Client: My target is a Rid family hydrolase from Dialister: MSEIQFKNGNGRFSEAVIHSGIIYTSGIVGDTPGADASLQTKEILAHFDRILAENHSDRKHILDLTVIIPDIRKNVNVVGDIINAWVNQDALPARFTYQGLLVSPLWNVEISMRAAQKS

My starting design is a 90-residue minibinder: EDLKDYDPLLIFLEDSDEEYAKKAVKEIVENFKKVYGDDVKTERKDGKLYVYLPKEIAKLFENHGRMYVFKDGKKYIYDKSGRLLNVIDL

A model of the two together, with the target as the first chain:
Amino acid sequence: MSEIQFKNGNGRFSEAVIHSGIIYTSGIVGDTPGADASLQTKEILAHFDRILAENHSDRKHILDLTVIIPDIRKNVNVVGDIINAWVNQDALPARFTYQGLLVSPLWNVEISMRAAQKS
Amino acid sequence: EDLKDYDPLLIFLEDSDEEYAKKAVKEIVENFKKVYGDDVKTERKDGKLYVYLPKEIAKLFENHGRMYVFKDGKKYIYDKSGRLLNVIDL
């Protein structure tokens, strides 16, 4: 129960850490450098679906989403609309969205997630 | 030759001749060159296209060392250990 699990590390950090039934993801970016925020958001959410499924969770158990958008005035609506279509309407997570520079200008969105496991 | 201080950031498996795959790879490489200019190096080797950045820049990318495979209208993303991370419809 209090054991910490470190999932899918790349030698520098874990993709997710699990403790006390809570999944904490790293910030996740998309797969297509330089693509617009729409495609990158969809790519991130597909990663989240995989992470949830691998760790005994689902979209009904998401606790929060933290969304970083380098150009928030340009992209907040499209990013928000894609997230809103993806989340479970009966289990809306907490959300924090803000503007911030990412590690490369090739990324237009980065999202992290916390979720409860189903057990 | 000048790749001593470079790491492969992205690796594209070039076993598809389909136009969507060629276009996707070209756009990604062009996007890197727009941002990093002459720091971007590319090399074709053993059926793969490698995109390199200087080690200190490459290590900042979460996607460092990932392999991209285009097949049947989809993009498959694998990590360094060969684990499938994502499948995206194109």

How does it sit on the target?

Consultant: The structures, and the binding verdicts drawn from their interfaces, are computed rather than measured. The binder's first helix lays I28, N31, F32 and V35 across two target loops, around P33 and L106. A binder loop carrying F61, E62 and N63 sits alongside. From the binder's strands, R66, Y68 and N86 make polar contacts with target D31, while K75, N86 and I88 reach the target helix bearing E43 and H47.

Client: Is I28S+N86Y in the binder predicted to leave binding intact?

Consultant: No, it severely impairs predicted binding. Binder I28 rests against target T32 and P33, whereas S28 only grazes P33. Binder N86 hydrogen-bonds to the target's D31, H47 and E43 backbone, and tyrosine keeps only the bond to D31. Either loss could matter, and the starting design remains the parent sequence.

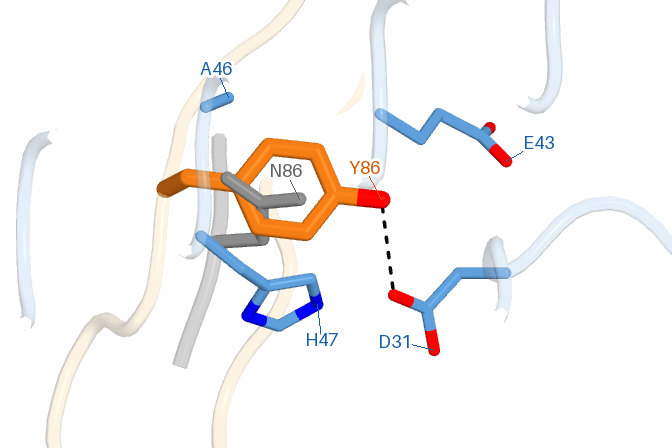
N86Y beside target D31, E43, A46 and H47, with the old side chain gray, the new one orange and target residues blue. Dashes in these pictures mark polar contacts in a single prediction; only those that persist from model to model count as bonds in the text.

Client: How should L10A+V35H+I88V rank against the parent sequence?

Consultant: Far below it in predicted binding. On the binder's first strand, alanine gives up L10's contact with target P33. Binder H35 still meets target P105 and L106, though it is more polar than valine, and V88 touches target K42 as well as E43. The pose shifts, and the blame cannot be assigned to one substitution.

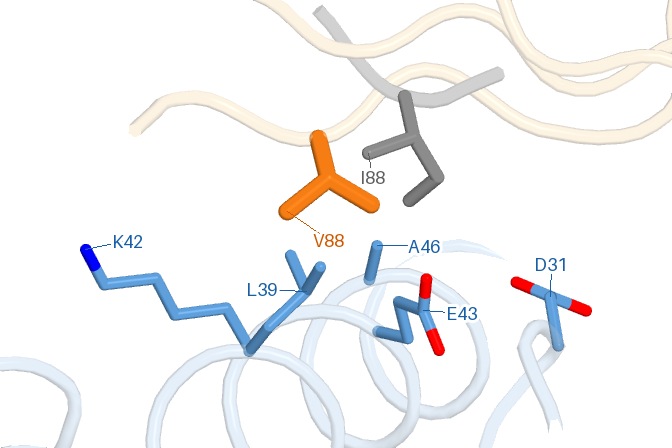
I88V with target D31, L39, K42, E43 and A46.

Client: Is weaker binding predicted for I28V+N63L+K75L?

Consultant: No, better binding is predicted. The pose shifts, and binder position 28 moves from target T32 and P33 to G34 and A35. N63L trades a hydrogen bond to the target's G30 backbone and contact with W107 for packing against P33. K75L gives up a hydrogen bond to target T32 and a salt bridge with E43 to lie against L39. The new nonpolar contacts may outweigh the lost polar ones, though no substitution is tested alone. All three enter the parent sequence.

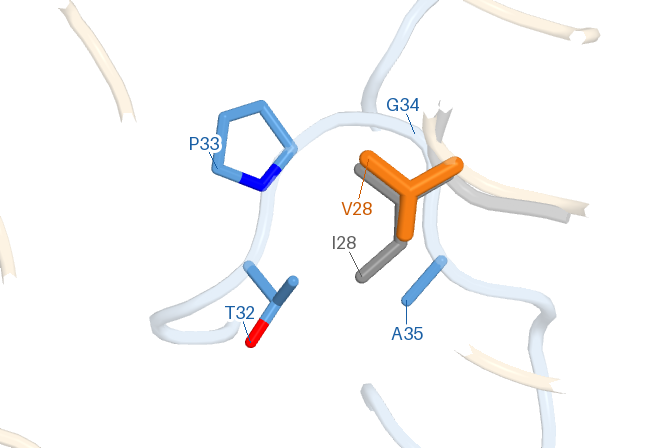
I28V near target T32, P33, G34 and A35, with the old binder laid onto the new pose.

Client: Does binding survive E27D+V35S in the prediction?

Consultant: It is predicted to weaken. In the binder's first helix, D27 stays close to the negative charge of target D36, just as E27 does. Binder V35 sits against target P105 and L106, which serine hardly reaches. Losing that nonpolar cover seems the likelier cost.

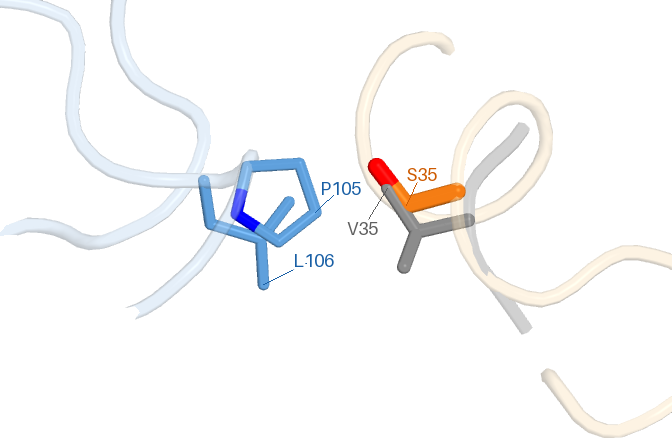
V35S with target P105 and L106.

Client: Where does V28F+I77S+L90W rank?

Consultant: Far below the parent sequence, by prediction. Binder F28 lies on target T32 and P33 instead of G34 and A35, and nearby binder N31 stops packing against G34. On a binder strand, I77S replaces packing against target D31 and E43 with a hydrogen bond to D31. At the binder's end, L90 skims target L39 and K42, while W90 settles on T32. The larger rings may disturb the fit, or the lost isoleucine may matter more.

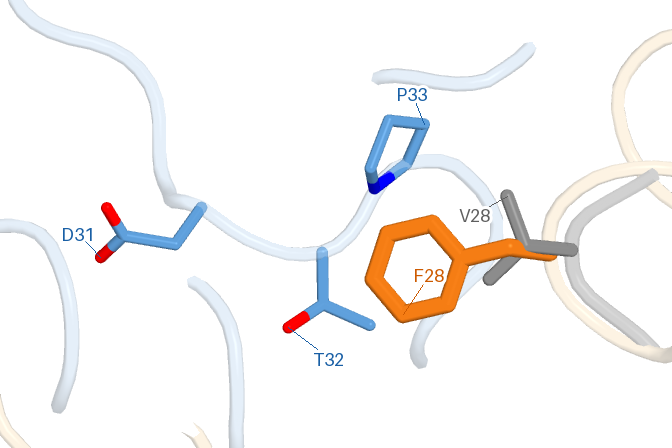
V28F near target D31, T32 and P33, with the old binder laid onto the new pose.

Client: Should I expect V28A+V35L+D89E to bind less well?

Consultant: Yes, much weaker binding is expected. Binder A28 keeps target G34 but loses A35. Binder L35 still contacts target P105 and L106, and position 89 stays at the fringe of target K42. These modest contact changes do not fully explain so large a drop.

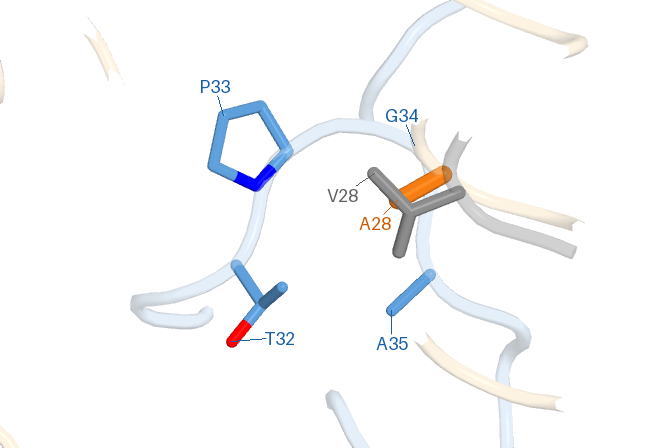
V28A with target T32, P33, G34 and A35.

Client: Does L10R+E62A+L90F leave predicted binding intact?

Consultant: No, modelled binding suffers badly. Binder L10 lies against target P33, whereas the charged arginine only brushes D31 and P33. E62A removes the binder loop's salt bridge with target R12. Binder F90 gains contact with target L39, but elsewhere binder N86 loses its hydrogen bond to target H47. Several losses may be adding up.

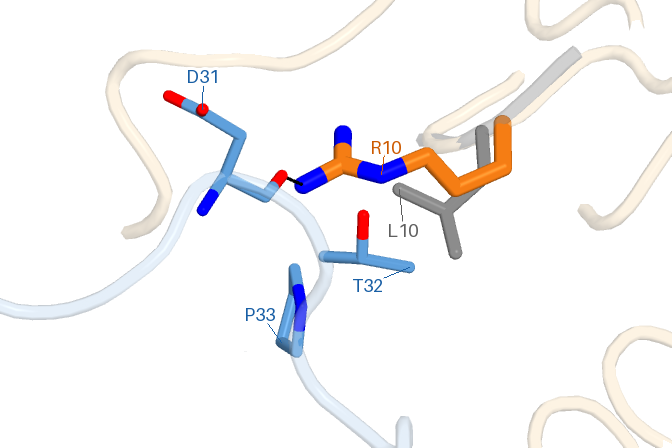
L10R with target D31, T32 and P33.

Client: How should N31W+V35I be ranked?

Consultant: Far below the parent sequence in computed binding. Binder N31 hydrogen-bonds to the target's G34 backbone, while tryptophan lacks that bond and leans on T32. Binder position 35 leaves target P105 and L106 for T32 and A35. The whole pose is different, perhaps because the bulky indole cannot fit where asparagine does.

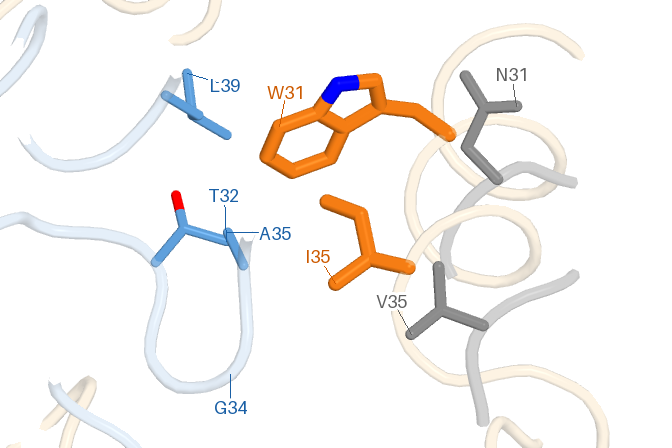
V35I and N31W near target T32, G34, A35 and L39, with the old binder laid onto the new pose.

Client: Would one anticipate a loss from T42V+Y50E+V51I?

Consultant: No, comparable binding is expected. These positions lie on the binder's second and third strands and make no lasting contact with the target before or after, which probably explains the tolerance. The substitutions are not carried forward.

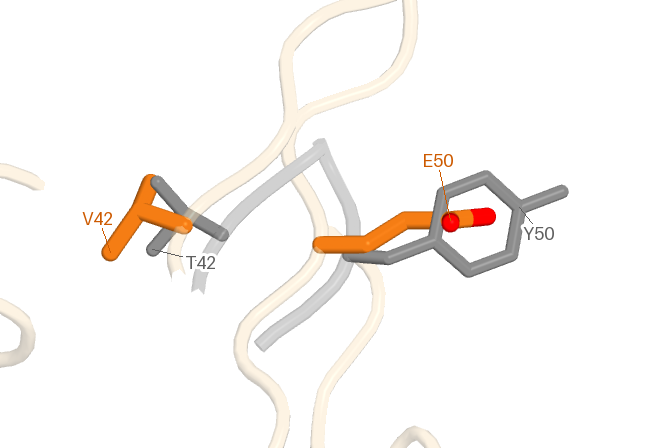
T42V and Y50E, with no target residue close enough to be drawn.

Client: Is binding expected to hold with F61L+Y68L+L75F?

Consultant: No, it is expected to fall sharply. Binder F61 contacts target L106, while leucine merely skims S104. Y68L keeps contact with target T32 but loses both the packing against D31 and the hydrogen bond to its backbone, which a leucine side chain cannot make. Binder F75 still meets target L39, so the two lost aromatics are the likelier causes.

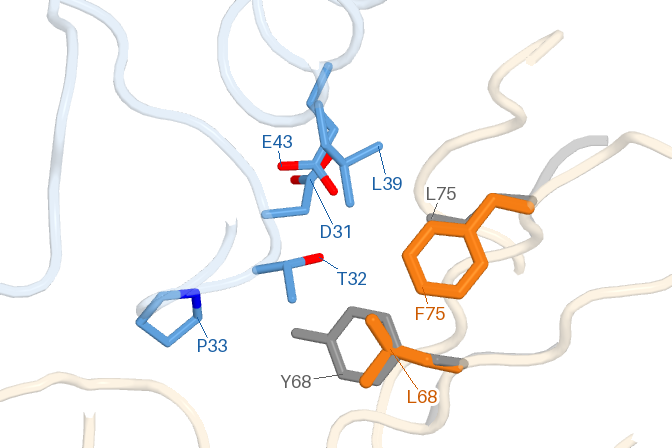
Y68L and L75F with target D31, T32, P33, L39 and E43.

Client: Where would you place N31V+L85Y+I88D?

Consultant: Far below the parent sequence in predicted binding. No reliable pose emerges, so the new contacts are unknown. In the parent sequence, N31 bonds to the target's G34 backbone, L85 grazes target H47, and I88 lies against target K42 and E43. Valine cannot make that side-chain bond, and aspartate might be repelled by E43, but these explanations are tentative.

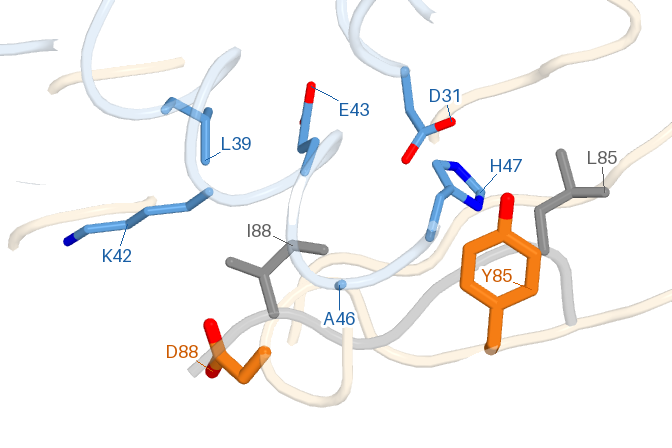
I88D and L85Y laid onto the earlier design's pose, near target D31, L39, K42, E43, A46 and H47.

Client: Would you expect F32L+Y36S to bind less well?

Consultant: Yes, much weaker binding is predicted. In the binder's first helix, L32 still touches target P33 and L106, while S36 loses tyrosine's faint contact with L106. Binder V28 also comes away from target G34, and binder N86 stops packing against target D31. Smaller side chains may fill the space between the target loops less completely.

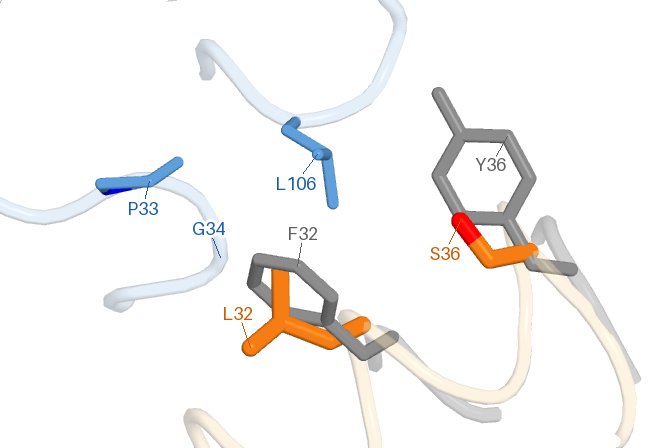
F32L and Y36S with target P33, G34 and L106.

Client: Does L63T+M67L+D89E leave modelled binding intact?

Consultant: Yes, predicted binding is essentially untouched. Binder T63 keeps target P33 and adds W107, suggesting that a smaller, partly polar side chain can serve here. Binder position 67 stays out of regular reach of the target either way, and E89, like D89, only brushes target K42. The parent sequence stays as it is.

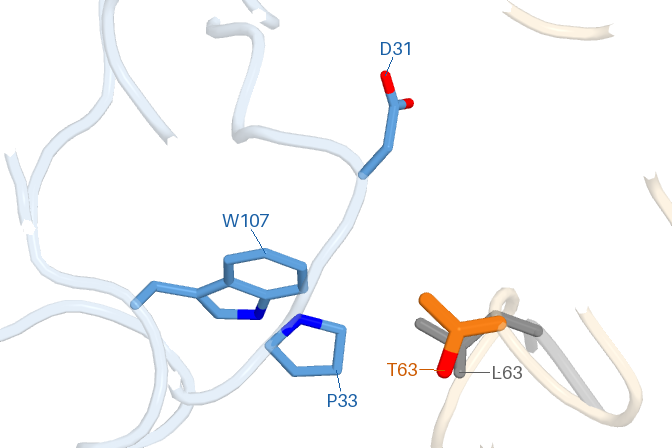
L63T with target D31, P33 and W107.

Client: How does E62G+D89K rank against the parent sequence?

Consultant: Below it in modelled binding. Glycine removes the salt bridge with target R12, and neighbouring binder L63 loses target P33. Binder K89 remains marginal to target K42. This trial and the earlier one with E62A both fare worse, which suggests the bridge is useful, although neither isolates it.

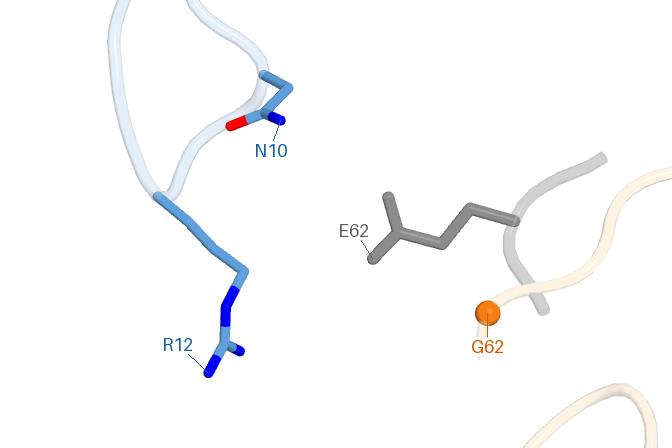
E62G with target N10 and R12.

Client: Is E27K+N86S expected to bind less well?

Consultant: Yes, weaker binding is predicted. E27K exchanges one like-charge neighbour, target D36, for another, target K74. Binder S86 scarcely reaches target D31 and loses asparagine's hydrogen bonds to D31, H47 and the E43 backbone. Serine is probably too short to link those partners.

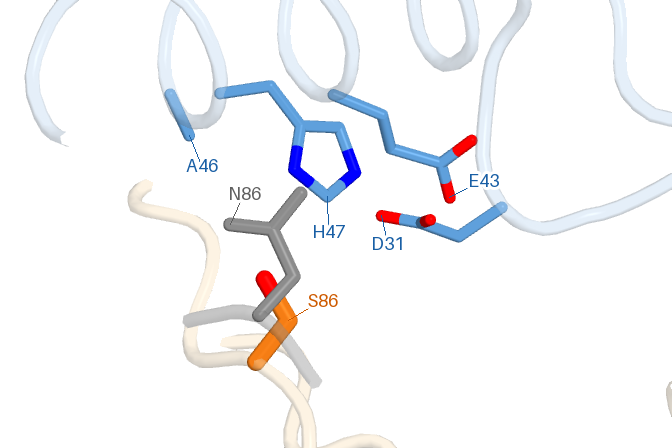
N86S with target D31, E43, A46 and H47.

Client: Is E27T+I88V predicted to leave binding intact?

Consultant: Yes, and it improves predicted binding. The binder's neutral T27 lightly touches target G34 and D36, without glutamate's like-charge pairing. Binder V88 keeps isoleucine's contacts with target K42 and E43, and the backbone of binder L90 gains a hydrogen bond to K42. That bond also appears in lower-ranked variants, so relief of repulsion, which neither aspartate nor lysine at 27 offers, is a more plausible reason, though unproven. Both substitutions are kept.

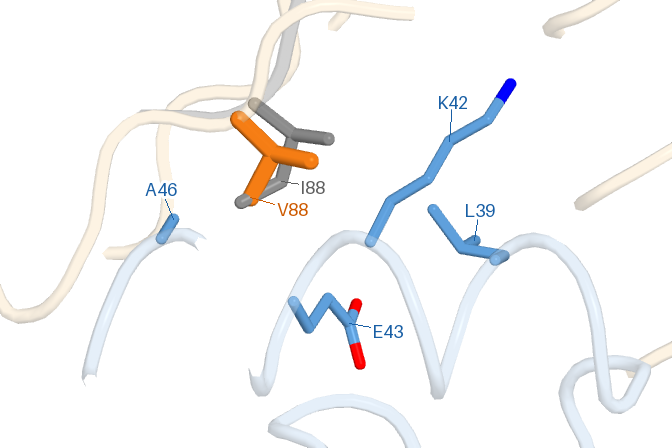
I88V with target L39, K42, E43 and A46.

Client: Which design is best overall?

Consultant: The one carrying E27T+I28V+N63L+K75L+I88V, which is predicted to bind far better than the start: EDLKDYDPLLIFLEDSDEEYAKKAVKTVVENFKKVYGDDVKTERKDGKLYVYLPKEIAKLFELHGRMYVFKDGKLYIYDKSGRLLNVVDL

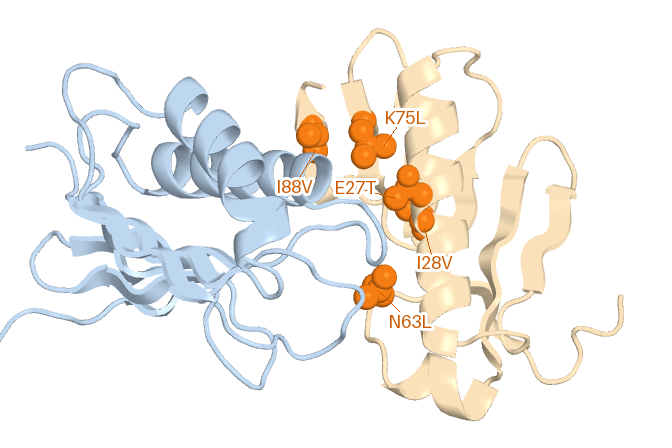
The final complex, with the target pale blue, the binder pale orange and side chains that differ from the start as orange spheres.

Client: So what does this target want from a binder?

Consultant: The predictions favor closely fitted nonpolar cover over the target loops around P33 and L106. On the binder, that means leucine at 10, valines at 28 and 35, phenylalanines at 32 and 61, and leucine or threonine at 63. Binder L75, I77 and V88 extend that cover to target L39, K42 and E43.

They also favor keeping specific polar anchors: binder N31 to the target's G34 backbone, Y68 to the target's D31 backbone, E62 to target R12, and N86 to target D31, H47 and the E43 backbone. A neutral residue appears to suit binder position 27.

They disfavor variants that shrink the contacting aromatics, put large rings at binder 28 or 31, replace V35, or strip those anchors. Because every trial combines substitutions, each single-position preference remains an inference.